The target is an ABM domain-containing protein from bacteria.

Target sequence: MHASIRRYKTRPGAAEELLQRVNAGFAAIISQAPGFLAYYALNAGNNVVVSFSLFDSADTAAASNRLAADWVRENIAALVVAPPEISGGPVTTMITARSGTTEDESLNI

Starting design, an antibody Fv with its heavy and light variable domains: VH: EVQLQQSGAELVKPGASVKLSCTASGFKSSFNIFHWVKQRPEQGLEWIGRISPSRGSTRYDPKFQGKATITADTSSNSAYLQVSSLTSEDTAVYYCAREDFDKDYKMYWGQGTSVTVSS VL: DIQMTQTTSSLSASLGDRVTISCRASQDIDGDVNWYQQKPDGTVKLLIYYAKKLESGVPSRFSGSGSGTDYSLTISNLEQEDVATYFCQQDYNDYITFGGGTKLEIK

Folding the sequences together gives this model.
């Protein structure tokens, strides 16, 4: 399991527009990519947007970065001031909250 | 070429309000930002605030909150600045500026609107 | 709020000179500095954004440099049309502030 983190520096006032374009356009594209597990994008403040993506392998994570680079060039290049800072690697610790934790306690099955 | 046309010079009395306009000529963009900037005679530039017309969001310098109101009309590609309770300190040239985010980032400035507050 | 200081209020230089205008921020602003030219007739243009990026259509004799709190605008091969007041401006947070300006004259 591999993660990719992309950090974008935006023009002032453009972060929410960037996020809207991601939600309206890129989210559907990346969710159909091979090995896709999860995608998060957030406004980090101070004209910074961060995305976090999770893929089942190093190869599918690497392919996703090419997919993102192509989409960024065509859709949000004017909203950012520089190429994204990209980091990533194997996920060695993963803990998620269990849906139905109360339901699990209430189940006698 | 995209140009910003600002409304004409204003001579107004203390205590009144004034509403200035800024219209972008050319094609519409889906996302842009208008800014308003004040310059008193022989002084520097002061940012008043900005508006994102497509999102309806505004941001003001605290110095101008309650004093200035920025609005926009996406159908006419225009932004407006209203300055209330005018005093001699409001005598200035008021500039609009517009940022476009289509293919390439671009910024345009209007010619300025002179406001004179005089009794 | 973030203060932008241009300690030099006016400069005199000769045609063909290389001129550097300095700007200091009251805190680290991560390169979120823009430079504007205001001609004597009041016309304003963006020259440089994000400290070093040249706006489309601006002559390459204009350049920006700096990081952290210290930033500069350089005009090489000074021309008569460069007579203007130059402002730095930060947009690091939600509030924009300008430097006091540096008036450039040709002697």
């Amino acid at each position: 399991m591999h993660a990719s983190i992309r950090r974008y520096k935006t023009r002032p006032g453009a972060a929410e527009e960037l996020l809207q374009r991601v939600n309206a356009g890129f989210a559907a594209i990346i969710s159909q990519a091979p090995g896709f597990l999860a995608y998060y994008a957030l406004n980090a403040g101070n004209n910074v947007v961060v995305s976090f993506s999770l893929f089942d392998s190093a190869d599918t994570a690497a392919a996703s970065n090419r997919l993102a680079a192509d989409w960024v060039r065509e859709n949000i290049a004017a909203l950012v001031v520089a190429p994204p800072e990209i980091s990533g690697g194997p996920v060695t610790t993963m803990i998620t909250a269990r849906s139905g934790t109360t339901e699990d306690e209430s189940l006698n099955i | 070429e995209v140009q910003l046309q600002q409304s004409g010079a204003e001579l107004v009395k203390p205590g009144a309000s004034v509403k200035l306009s800024c219209t972008a000529s050319g094609f519409k963009s889906s996302f842009n930002i208008f800014h308003w900037v004040k310059q008193r005679p022989e002084q520097g530039l002061e940012w008043i605030g900005r508006i994102s017309p497509s999102r309806g969001s505004t941001r003001y310098d605290p110095k101008f909150q309650g004093k200035a109101t920025i609005t926009a009309d996406t159908s006419s590609n225009s932004a407006y600045l209203q300055v209330s309770s005018l005093t001699s300190e409001d005598t200035a040239v008021y500039y609009c500026a517009r940022e476009d985010f289509d293919k390439d980032y671009k910024m345009y400035w209007g010619q300025g609107t002179s406001v004179t507050v005089s009794s | 709020d973030i203060q932008m200081t241009q300690t030099t209020s006016s400069l005199s230089a000769s045609l063909g000179d290389r001129v550097t205008i300095s700007c200091r921020a009251s805190q680290d602003i991560d390169g979120d500095v823009n430079w504007y030219q205001q001609k004597p007739d009041g016309t304003v243009k963006l020259l440089i954004y994000y400290a070093k990026k040249l706006e489309s259509g601006v002559p390459s004799r204009f350049s920006g440099s700096g990081s952290g709190t210290d930033y500069s605008l350089t005009i090489s091969n000074l021309e008569q049309e460069d007579v203007a007041t130059y402002f730095c401006q930060q947009d690091y947070n939600d509030y924009i502030t300008f430097g006091g300006g540096t008036k450039l004259e040709i002697k």

Every structure and every effect on binding described here is a plausible guess computed by a structure prediction model, not something measured in a laboratory. Residues are numbered sequentially along each chain.

## Heavy D104N

The heavy D104N substitution is predicted to be neutral with respect to affinity for the target. Position 104 sits in CDR-H3, where the parent sequence's aspartate makes only light contact with target A78. Asparagine is nearly the same size but uncharged, and it touches A78 just as lightly. The likely reason for the tie is that A78 is a small, nonpolar residue that gives a charge little to work with. The mutation was not carried forward, so the starting design remained the parent sequence.

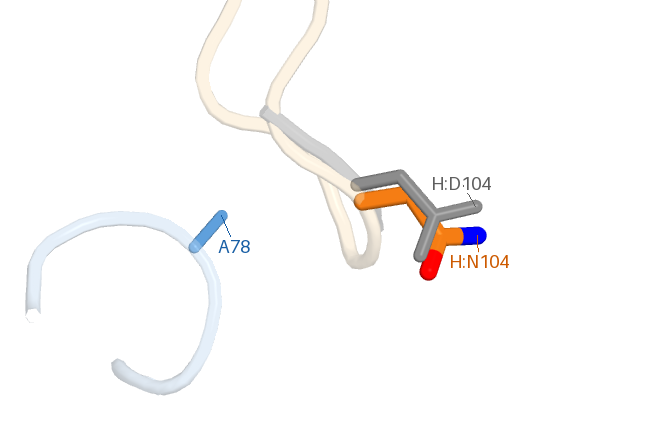
Heavy D104N beside target A78, with the old side chain in gray, the new one in orange and the target in blue. Only one of the repeated predictions is pictured each time, with dashes for its possible hydrogen bonds; the text counts only contacts that most of the models share.

## Heavy S54K and R55L

When heavy S54K and R55L are applied together, contact with the target should strengthen. Both positions are in CDR-H2, facing a target helix that carries E16, E17 and Q20. In the parent sequence, S54 had no lasting contact, while R55 packed on E16, formed a salt bridge with E17 and hydrogen-bonded to Q20. After the change, K54 took over the salt bridge with E17 and packed against it, while L55 rested lightly on G13, E16, E17 and Q20. The positive charge facing E17 was therefore kept, but moved one residue along, which may be why the swap was tolerated. Why it should be an improvement is less clear from the contacts. The pair became the new parent sequence.

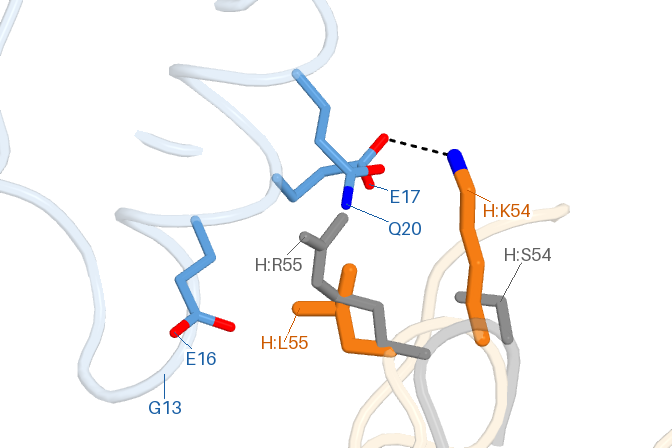
Heavy S54K and R55L beside target G13, E16, E17 and Q20.

## Heavy I33F, R50Y and F101I, with light D30E

With heavy I33F, R50Y and F101I plus light D30E, this binder is predicted to grip the target much worse. The model could not settle on a reliable way for this design to dock, so only the old contacts can be described. In the parent sequence, heavy I33 (CDR-H1) packed on G13, and R50 (CDR-H2) lightly touched P12 and G13. Heavy F101 (CDR-H3) packed on R11, A78 and L79, and light D30 (CDR-L1) formed a salt bridge with K9. One plausible factor is the loss of the broad aromatic ring at heavy 101, but four simultaneous changes prevent any firm assignment. The parent sequence stayed as it was.

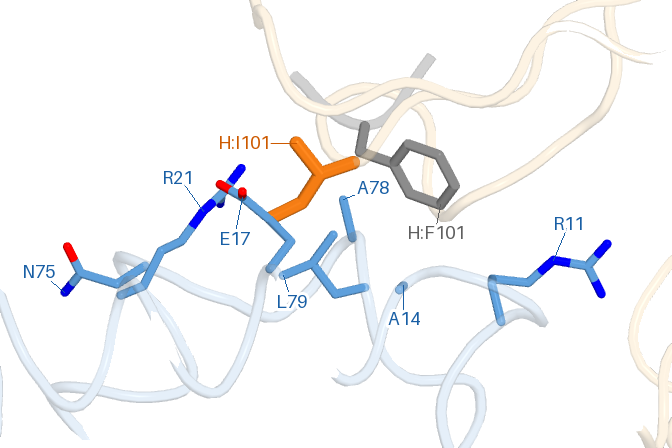
Heavy F101I, laid onto the earlier design's pose, near target R11, A14, E17, R21, N75, A78 and L79.

## Heavy L55K and D104V, with light N34E and Y50Q

The combined heavy L55K, heavy D104V, light N34E and light Y50Q substitution is predicted to reduce affinity for the target sharply. Several new contacts look attractive on paper. Heavy K55 packed on E16, formed a salt bridge with E17 and hydrogen-bonded to Q20, while light E34 (CDR-L1) formed a salt bridge with R11. Heavy V104 still only brushed A78. Against that, heavy K54 stopped packing on E17, light D30 lost its salt bridge with K9, and light Q50 (CDR-L2) kept V81 but not K9. The weaker hold on K9 may have mattered, though the contacts do not fully explain so large a drop. None of the four was kept.

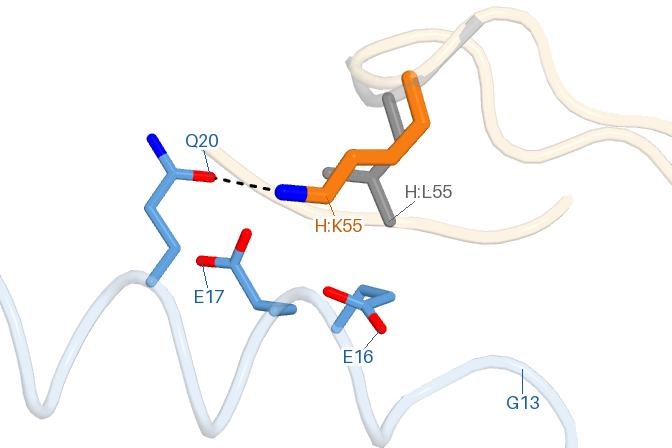
Heavy L55K beside target G13, E16, E17 and Q20.

## Heavy F31D and K54I

When heavy F31D and K54I are applied, contact with the target should weaken severely. In the parent sequence, F31 (CDR-H1) packed on A14, E17 and L79, and K54 (CDR-H2) both packed on E17 and formed a salt bridge with it. For the variant, no dependable docked arrangement emerged. The charges offer a likely reason: the pair adds an acid and removes a base close to E17, which is itself acidic. The two effects cannot be separated here. The parent sequence was unchanged.

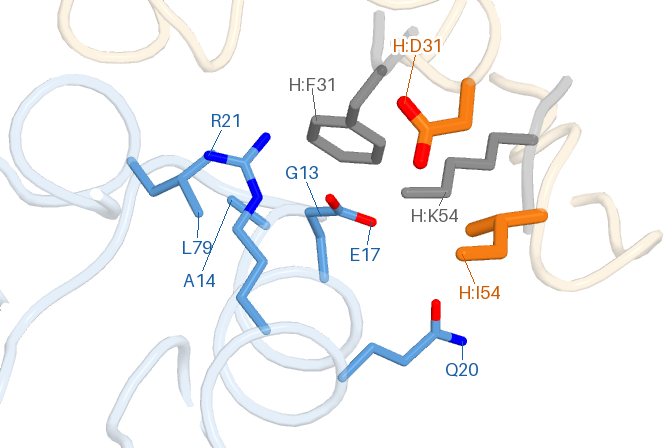
Heavy F31D and K54I, laid onto the earlier design's pose, near target G13, A14, E17, Q20, R21 and L79.

## Heavy L55D and light Y50G

With heavy L55D and light Y50G, this binder is expected to grip the target far worse. Heavy L55 had lightly touched G13, E16, E17 and Q20, while light Y50 had packed on K9 and V81. Again, the model gave no trustworthy placement for the variant. Aspartate probably suits heavy 55 poorly because it would bring a negative charge towards E16 and E17, although the loss of the whole tyrosine side chain at light 50 could be equally to blame. Neither mutation was carried forward.

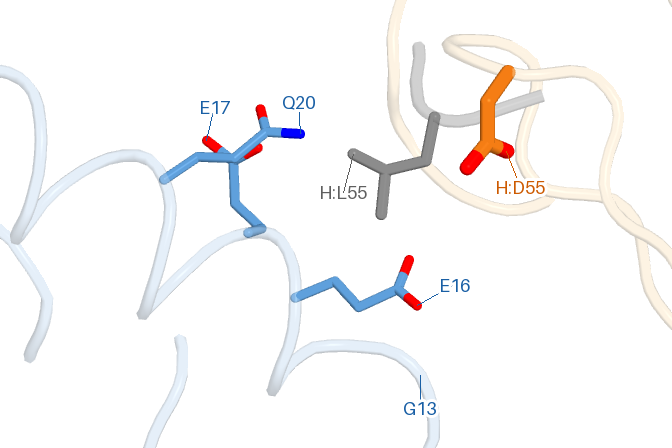
Heavy L55D, laid onto the earlier design's pose, near target G13, E16, E17 and Q20.

## Heavy I33L, K103E and Y105N, with light I96Y

The combined heavy I33L, K103E, Y105N and light I96Y substitution is predicted to enhance affinity for the target. Heavy L33 packed on G13 just as isoleucine had. In CDR-H3, E103 lost a faint touch on A78, and N105 gave up the packing and hydrogen bond that Y105 had made with R11. Light Y96 (CDR-L3) gained light contact with P12 and G13.

Elsewhere, heavy L55 now packed on E17, and heavy D100 made a hydrogen bond to R11 through its backbone. Heavy F101 no longer packed on A78, light D91 lost a salt bridge with R11, and heavy K54 came close to the like-charged R21. The new packing by L55 may have helped, but the contacts do not show which mutation mattered. All four entered the new parent sequence.

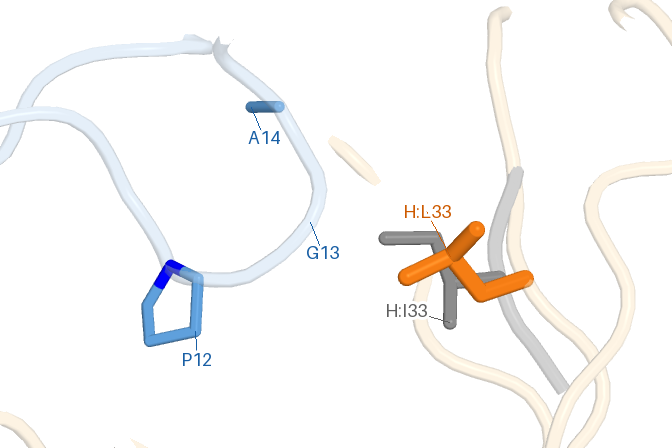
Heavy I33L beside target P12, G13 and A14.

## Heavy F31Y and F101L, with light D32Y and Y92D

When heavy F31Y and F101L are combined with light D32Y and Y92D, contact with the target should weaken greatly. Heavy Y31 packed on E17 and R21, leaving A14 and L79. Heavy L101 packed on A14 and E17 and made a backbone hydrogen bond to R11, but lost its packing on R11 and L79. Light Y32 (CDR-L1) packed on K9, P12, N47 and V81 and hydrogen-bonded to the backbone of T10, at the cost of aspartate's salt bridge with K9 and hydrogen bond to N47. Light D92 (CDR-L3) kept a backbone hydrogen bond to N47 but no longer packed on N46. Heavy D102 also gained a salt bridge with R21.

Reduced cover over the nonpolar L79 is one possible cause among several. The parent sequence stood.

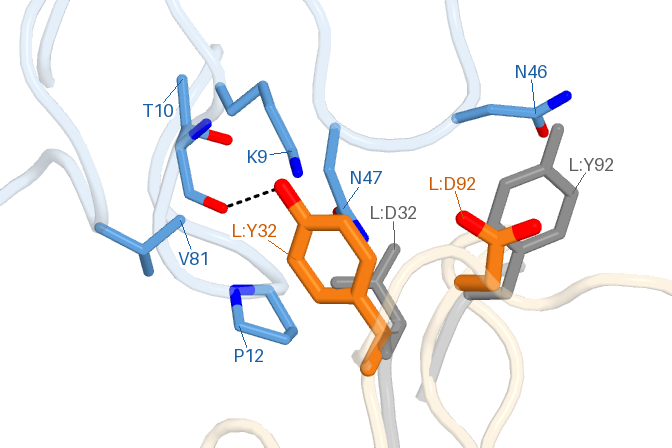
Light D32Y and Y92D beside target K9, T10, P12, N46, N47 and V81.

## Light D91E

With light D91E, this binder is predicted to grip the target better. Position 91 is in CDR-L3, where aspartate packed on P12 and made a backbone hydrogen bond to N47. Glutamate retained both contacts, and the neighboring light D32 now packed on P12 as well. Glutamate has the same charge but is one carbon longer, so its extra reach may make for a snugger fit around P12. Because this mutation was made alone, the predicted gain belongs to it. It was carried into the new parent sequence.

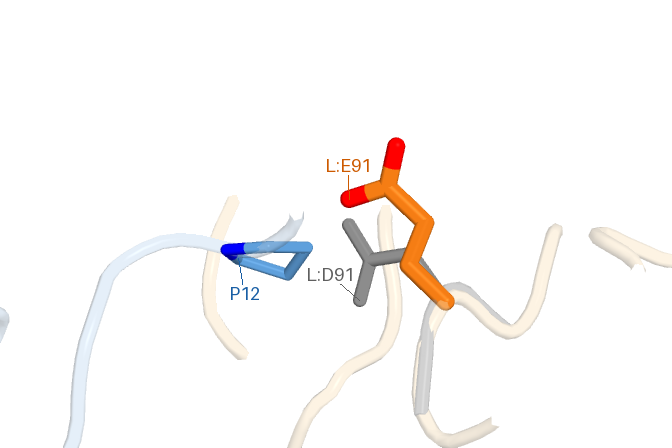
Light D91E beside target P12.

## Heavy L55W and D102G, with light Y50F and K53R

The combined heavy L55W, heavy D102G, light Y50F and light K53R substitution is predicted to reduce affinity for the target. Heavy W55 still packed on E16, E17 and Q20, and even added a hydrogen bond to E17. The other positions lost more. Heavy G102 gave up a salt bridge with R21 for a faint touch on A78, light F50 packed on R11 and V81 instead of K9 and V81, and light R53 (CDR-L2) lost lysine's hydrogen bond to the backbone of V81.

Light D30 also lost its salt bridge with K9, and heavy L33 its packing on G13. Small gains included light Y96 packing on P12. Fewer charge pairings probably contributed, but no single mutation can be blamed. The parent sequence was retained.

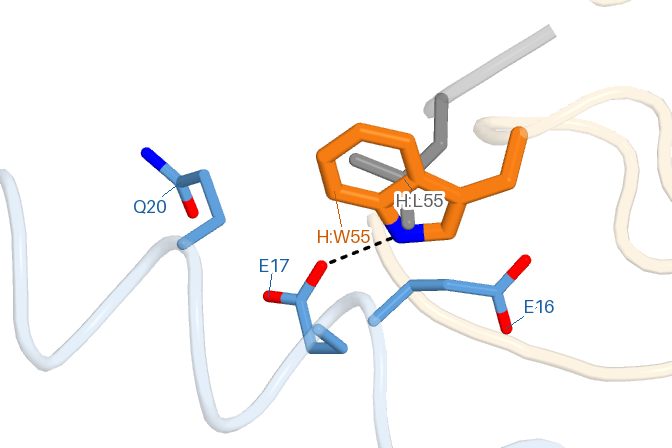
Heavy L55W beside target E16, E17 and Q20.

## Heavy L55G and S57K

When heavy L55G and S57K are applied, contact with the target should weaken. Both residues lie in CDR-H2. Leucine 55 had packed on E16, E17 and Q20, whereas glycine made no lasting contact. At 57, serine's hydrogen bond to E16 gave way to a salt bridge and packing from lysine. That looks like a fair trade on its own, so the missing side chain at 55 is the likelier cause, though the two were not tested apart. Neither was kept.

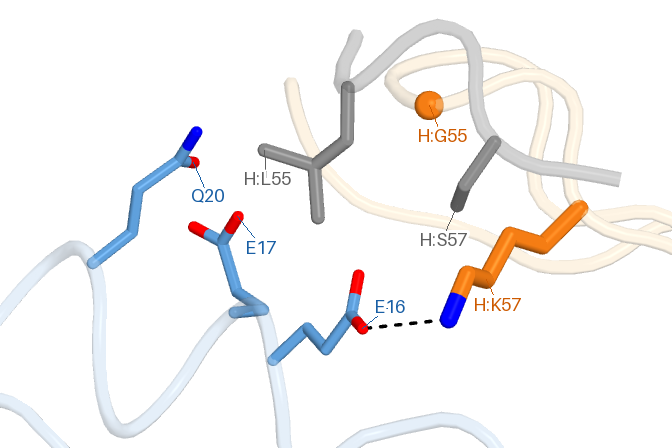
Heavy L55G and S57K beside target E16, E17 and Q20.

## Light N93F

With light N93F, this binder is expected to grip the target much worse. In CDR-L3, N93 had only grazed N46, and F93 only grazed P12 and N47. The larger changes were nearby: light D32 lost its packing on P12 and its hydrogen bond to N47, and light Y50 no longer packed on K9. Light D94 gained a hydrogen bond to the backbone of G13. A bulky ring may have disturbed the neighboring light-chain contacts. The mutation was dropped.

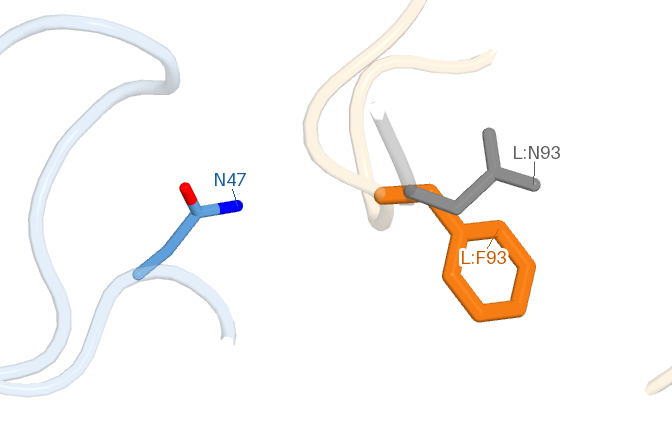
Light N93F beside target N47, with the old binder laid onto the new pose.

## Heavy E99D and D100N, with light Y50L and Y96L

The combined heavy E99D, heavy D100N, light Y50L and light Y96L substitution is predicted to reduce affinity for the target severely. In CDR-H3, E99 had formed a salt bridge with R11, and D100 had made a backbone hydrogen bond to it. Neither replacement held R11, and heavy K106 stopped packing on it too. Light L50 kept V81 but lost K9, and light L96 lost tyrosine's light contact with P12 and G13. The loosened hold on R11 is a reasonable suspect, perhaps because aspartate is shorter than glutamate. The parent sequence was unchanged.

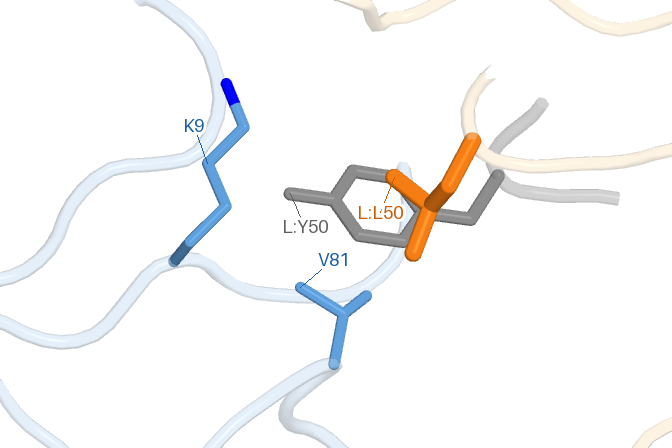
Light Y50L beside target K9 and V81.

## Heavy F31L and K54N

When heavy F31L and K54N are applied, contact with the target should weaken drastically. Leucine 31 packed on E17 and R21, abandoning phenylalanine's contacts with A14 and L79. Asparagine 54 only skimmed E17, where lysine had packed and formed a salt bridge. Asparagine is uncharged, so losing the attraction to E17 probably hurt, alongside the smaller side chain at 31. Neither mutation was adopted.

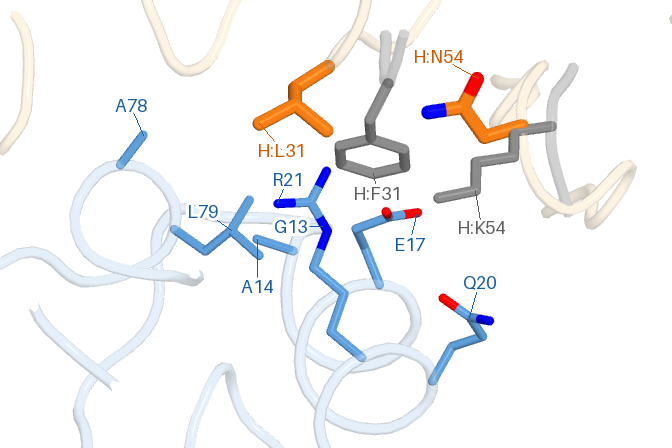
Heavy F31L and K54N beside target G13, A14, E17, Q20, R21, A78 and L79.

## Heavy R50G, with light D30S, K53L and Y92N

With heavy R50G and light D30S, K53L and Y92N, this binder is predicted to grip the target far worse. Light S30 lost the salt bridge with K9, light L53 lost the hydrogen bond to the backbone of V81, and light N92 swapped its packing on N46 for a slight touch on K9. Heavy G50 gave up a faint contact with G13, and heavy S57 lost its hydrogen bond to E16. Serine carries no charge to pair with K9, which may be part of the story, but the four changes remain entangled. The parent sequence held.

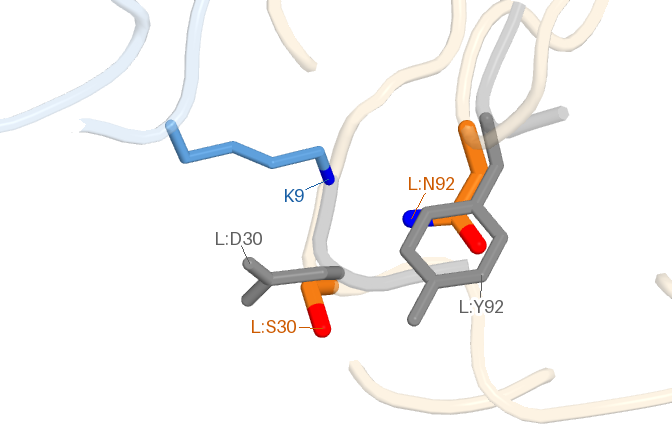
Light D30S and Y92N beside target K9, with the old binder laid onto the new pose.

## Heavy F101L

The heavy F101L substitution is predicted to reduce affinity for the target by a wide margin. Phenylalanine 101, in CDR-H3, packed on R11, A14 and L79. Leucine kept R11 and A14 and added a backbone hydrogen bond to R11, but lost L79, and heavy K106 no longer packed on R11. Leucine's smaller, non-aromatic side chain probably covers this patch less fully. As the only change, it can be held responsible for the predicted loss. Phenylalanine stayed.

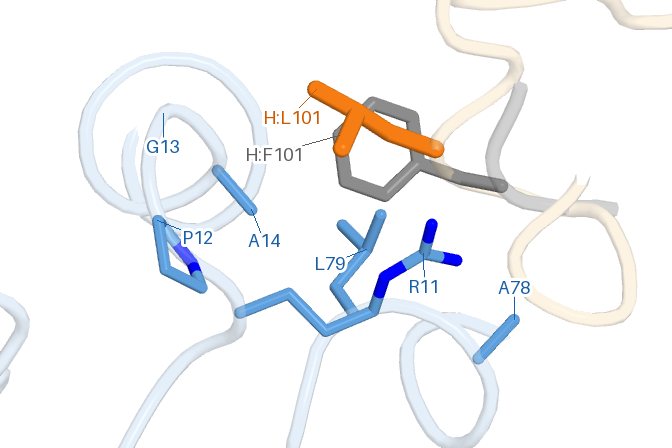
Heavy F101L beside target R11, P12, G13, A14, A78 and L79.

## Light N93Y

When light N93Y is applied, contact with the target should weaken markedly. Tyrosine 93 lightly touched P12, N46 and N47, slightly more than asparagine had. Yet light D32 lost its packing on P12 and its hydrogen bond to N47, and light Y50 lost K9. Heavy F101 and light Y96 picked up packing on A78 and P12, respectively. As with phenylalanine here, the ring's bulk may have upset its neighbors. The mutation was not carried forward.

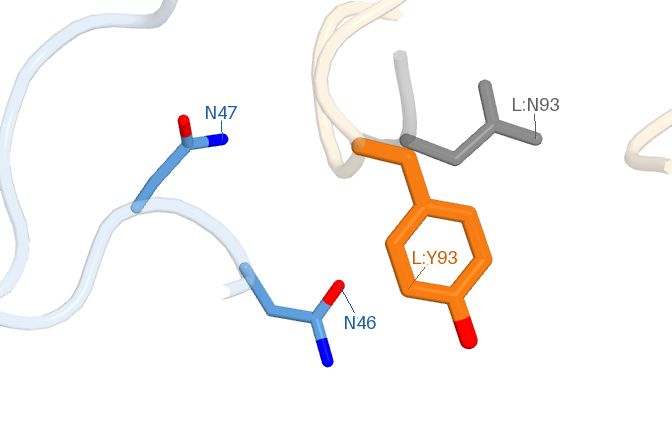
Light N93Y beside target N46 and N47, with the old binder laid onto the new pose.

## The best design

The design that gained light D91E was never overtaken. It carries heavy I33L, S54K, R55L, K103E and Y105N, plus light D91E and I96Y, and is predicted to bind far better than the starting design.

Best design, heavy and light variable domains: VH: EVQLQQSGAELVKPGASVKLSCTASGFKSSFNLFHWVKQRPEQGLEWIGRISPKLGSTRYDPKFQGKATITADTSSNSAYLQVSSLTSEDTAVYYCAREDFDEDNKMYWGQGTSVTVSS VL: DIQMTQTTSSLSASLGDRVTISCRASQDIDGDVNWYQQKPDGTVKLLIYYAKKLESGVPSRFSGSGSGTDYSLTISNLEQEDVATYFCQQEYNDYYTFGGGTKLEIK

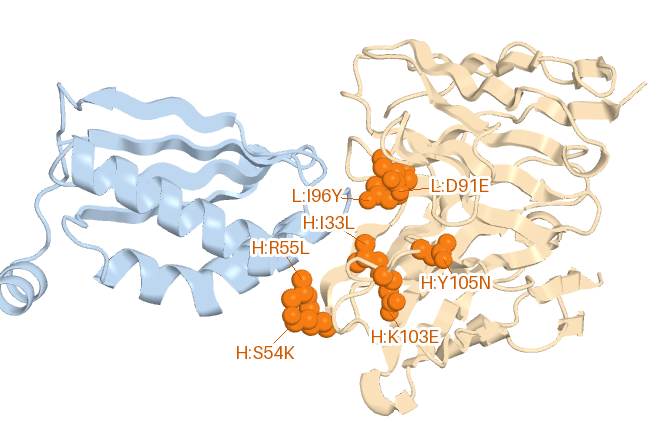
The whole final complex, with the target in pale blue, the binder in pale orange and the side chains that differ from the start as orange spheres.

## What this target wants from a binder

The predictions favor a binder that matches the target's charges and covers its small nonpolar patch. Around A14 and L79, they favor phenylalanine at heavy 101. Leucine alone was predicted to be much worse there, and isoleucine appeared only in a failing combination. Phenylalanine also looks best at heavy 31, though aspartate, tyrosine and leucine were all tested alongside other changes.

The acidic helix residues E16 and E17 call for a positive charge nearby, which lysine at heavy 54 supplies. Beside it, leucine at heavy 55 is favored over the lysine, aspartate, tryptophan and glycine tried later, again with the caveat that each had company.

The basic residues K9 and R11 want acids: light D30 and D32 for K9, and heavy E99 for R11. Designs that lost these pairings generally fared worse, but never through a single isolated mutation. Tyrosine at light 50 complements them by packing on K9 and V81, and no replacement appeared in an improved design.

The clearest light-chain lessons come from single changes. Glutamate is favored over aspartate at light 91, next to P12, while light 93 should keep its asparagine and avoid large aromatic rings. Heavy 104 seems forgiving, at least of asparagine. Above all, the predictions advise against judging a mutation by its own new contacts, since several designs gained a salt bridge or hydrogen bond and were still expected to bind worse.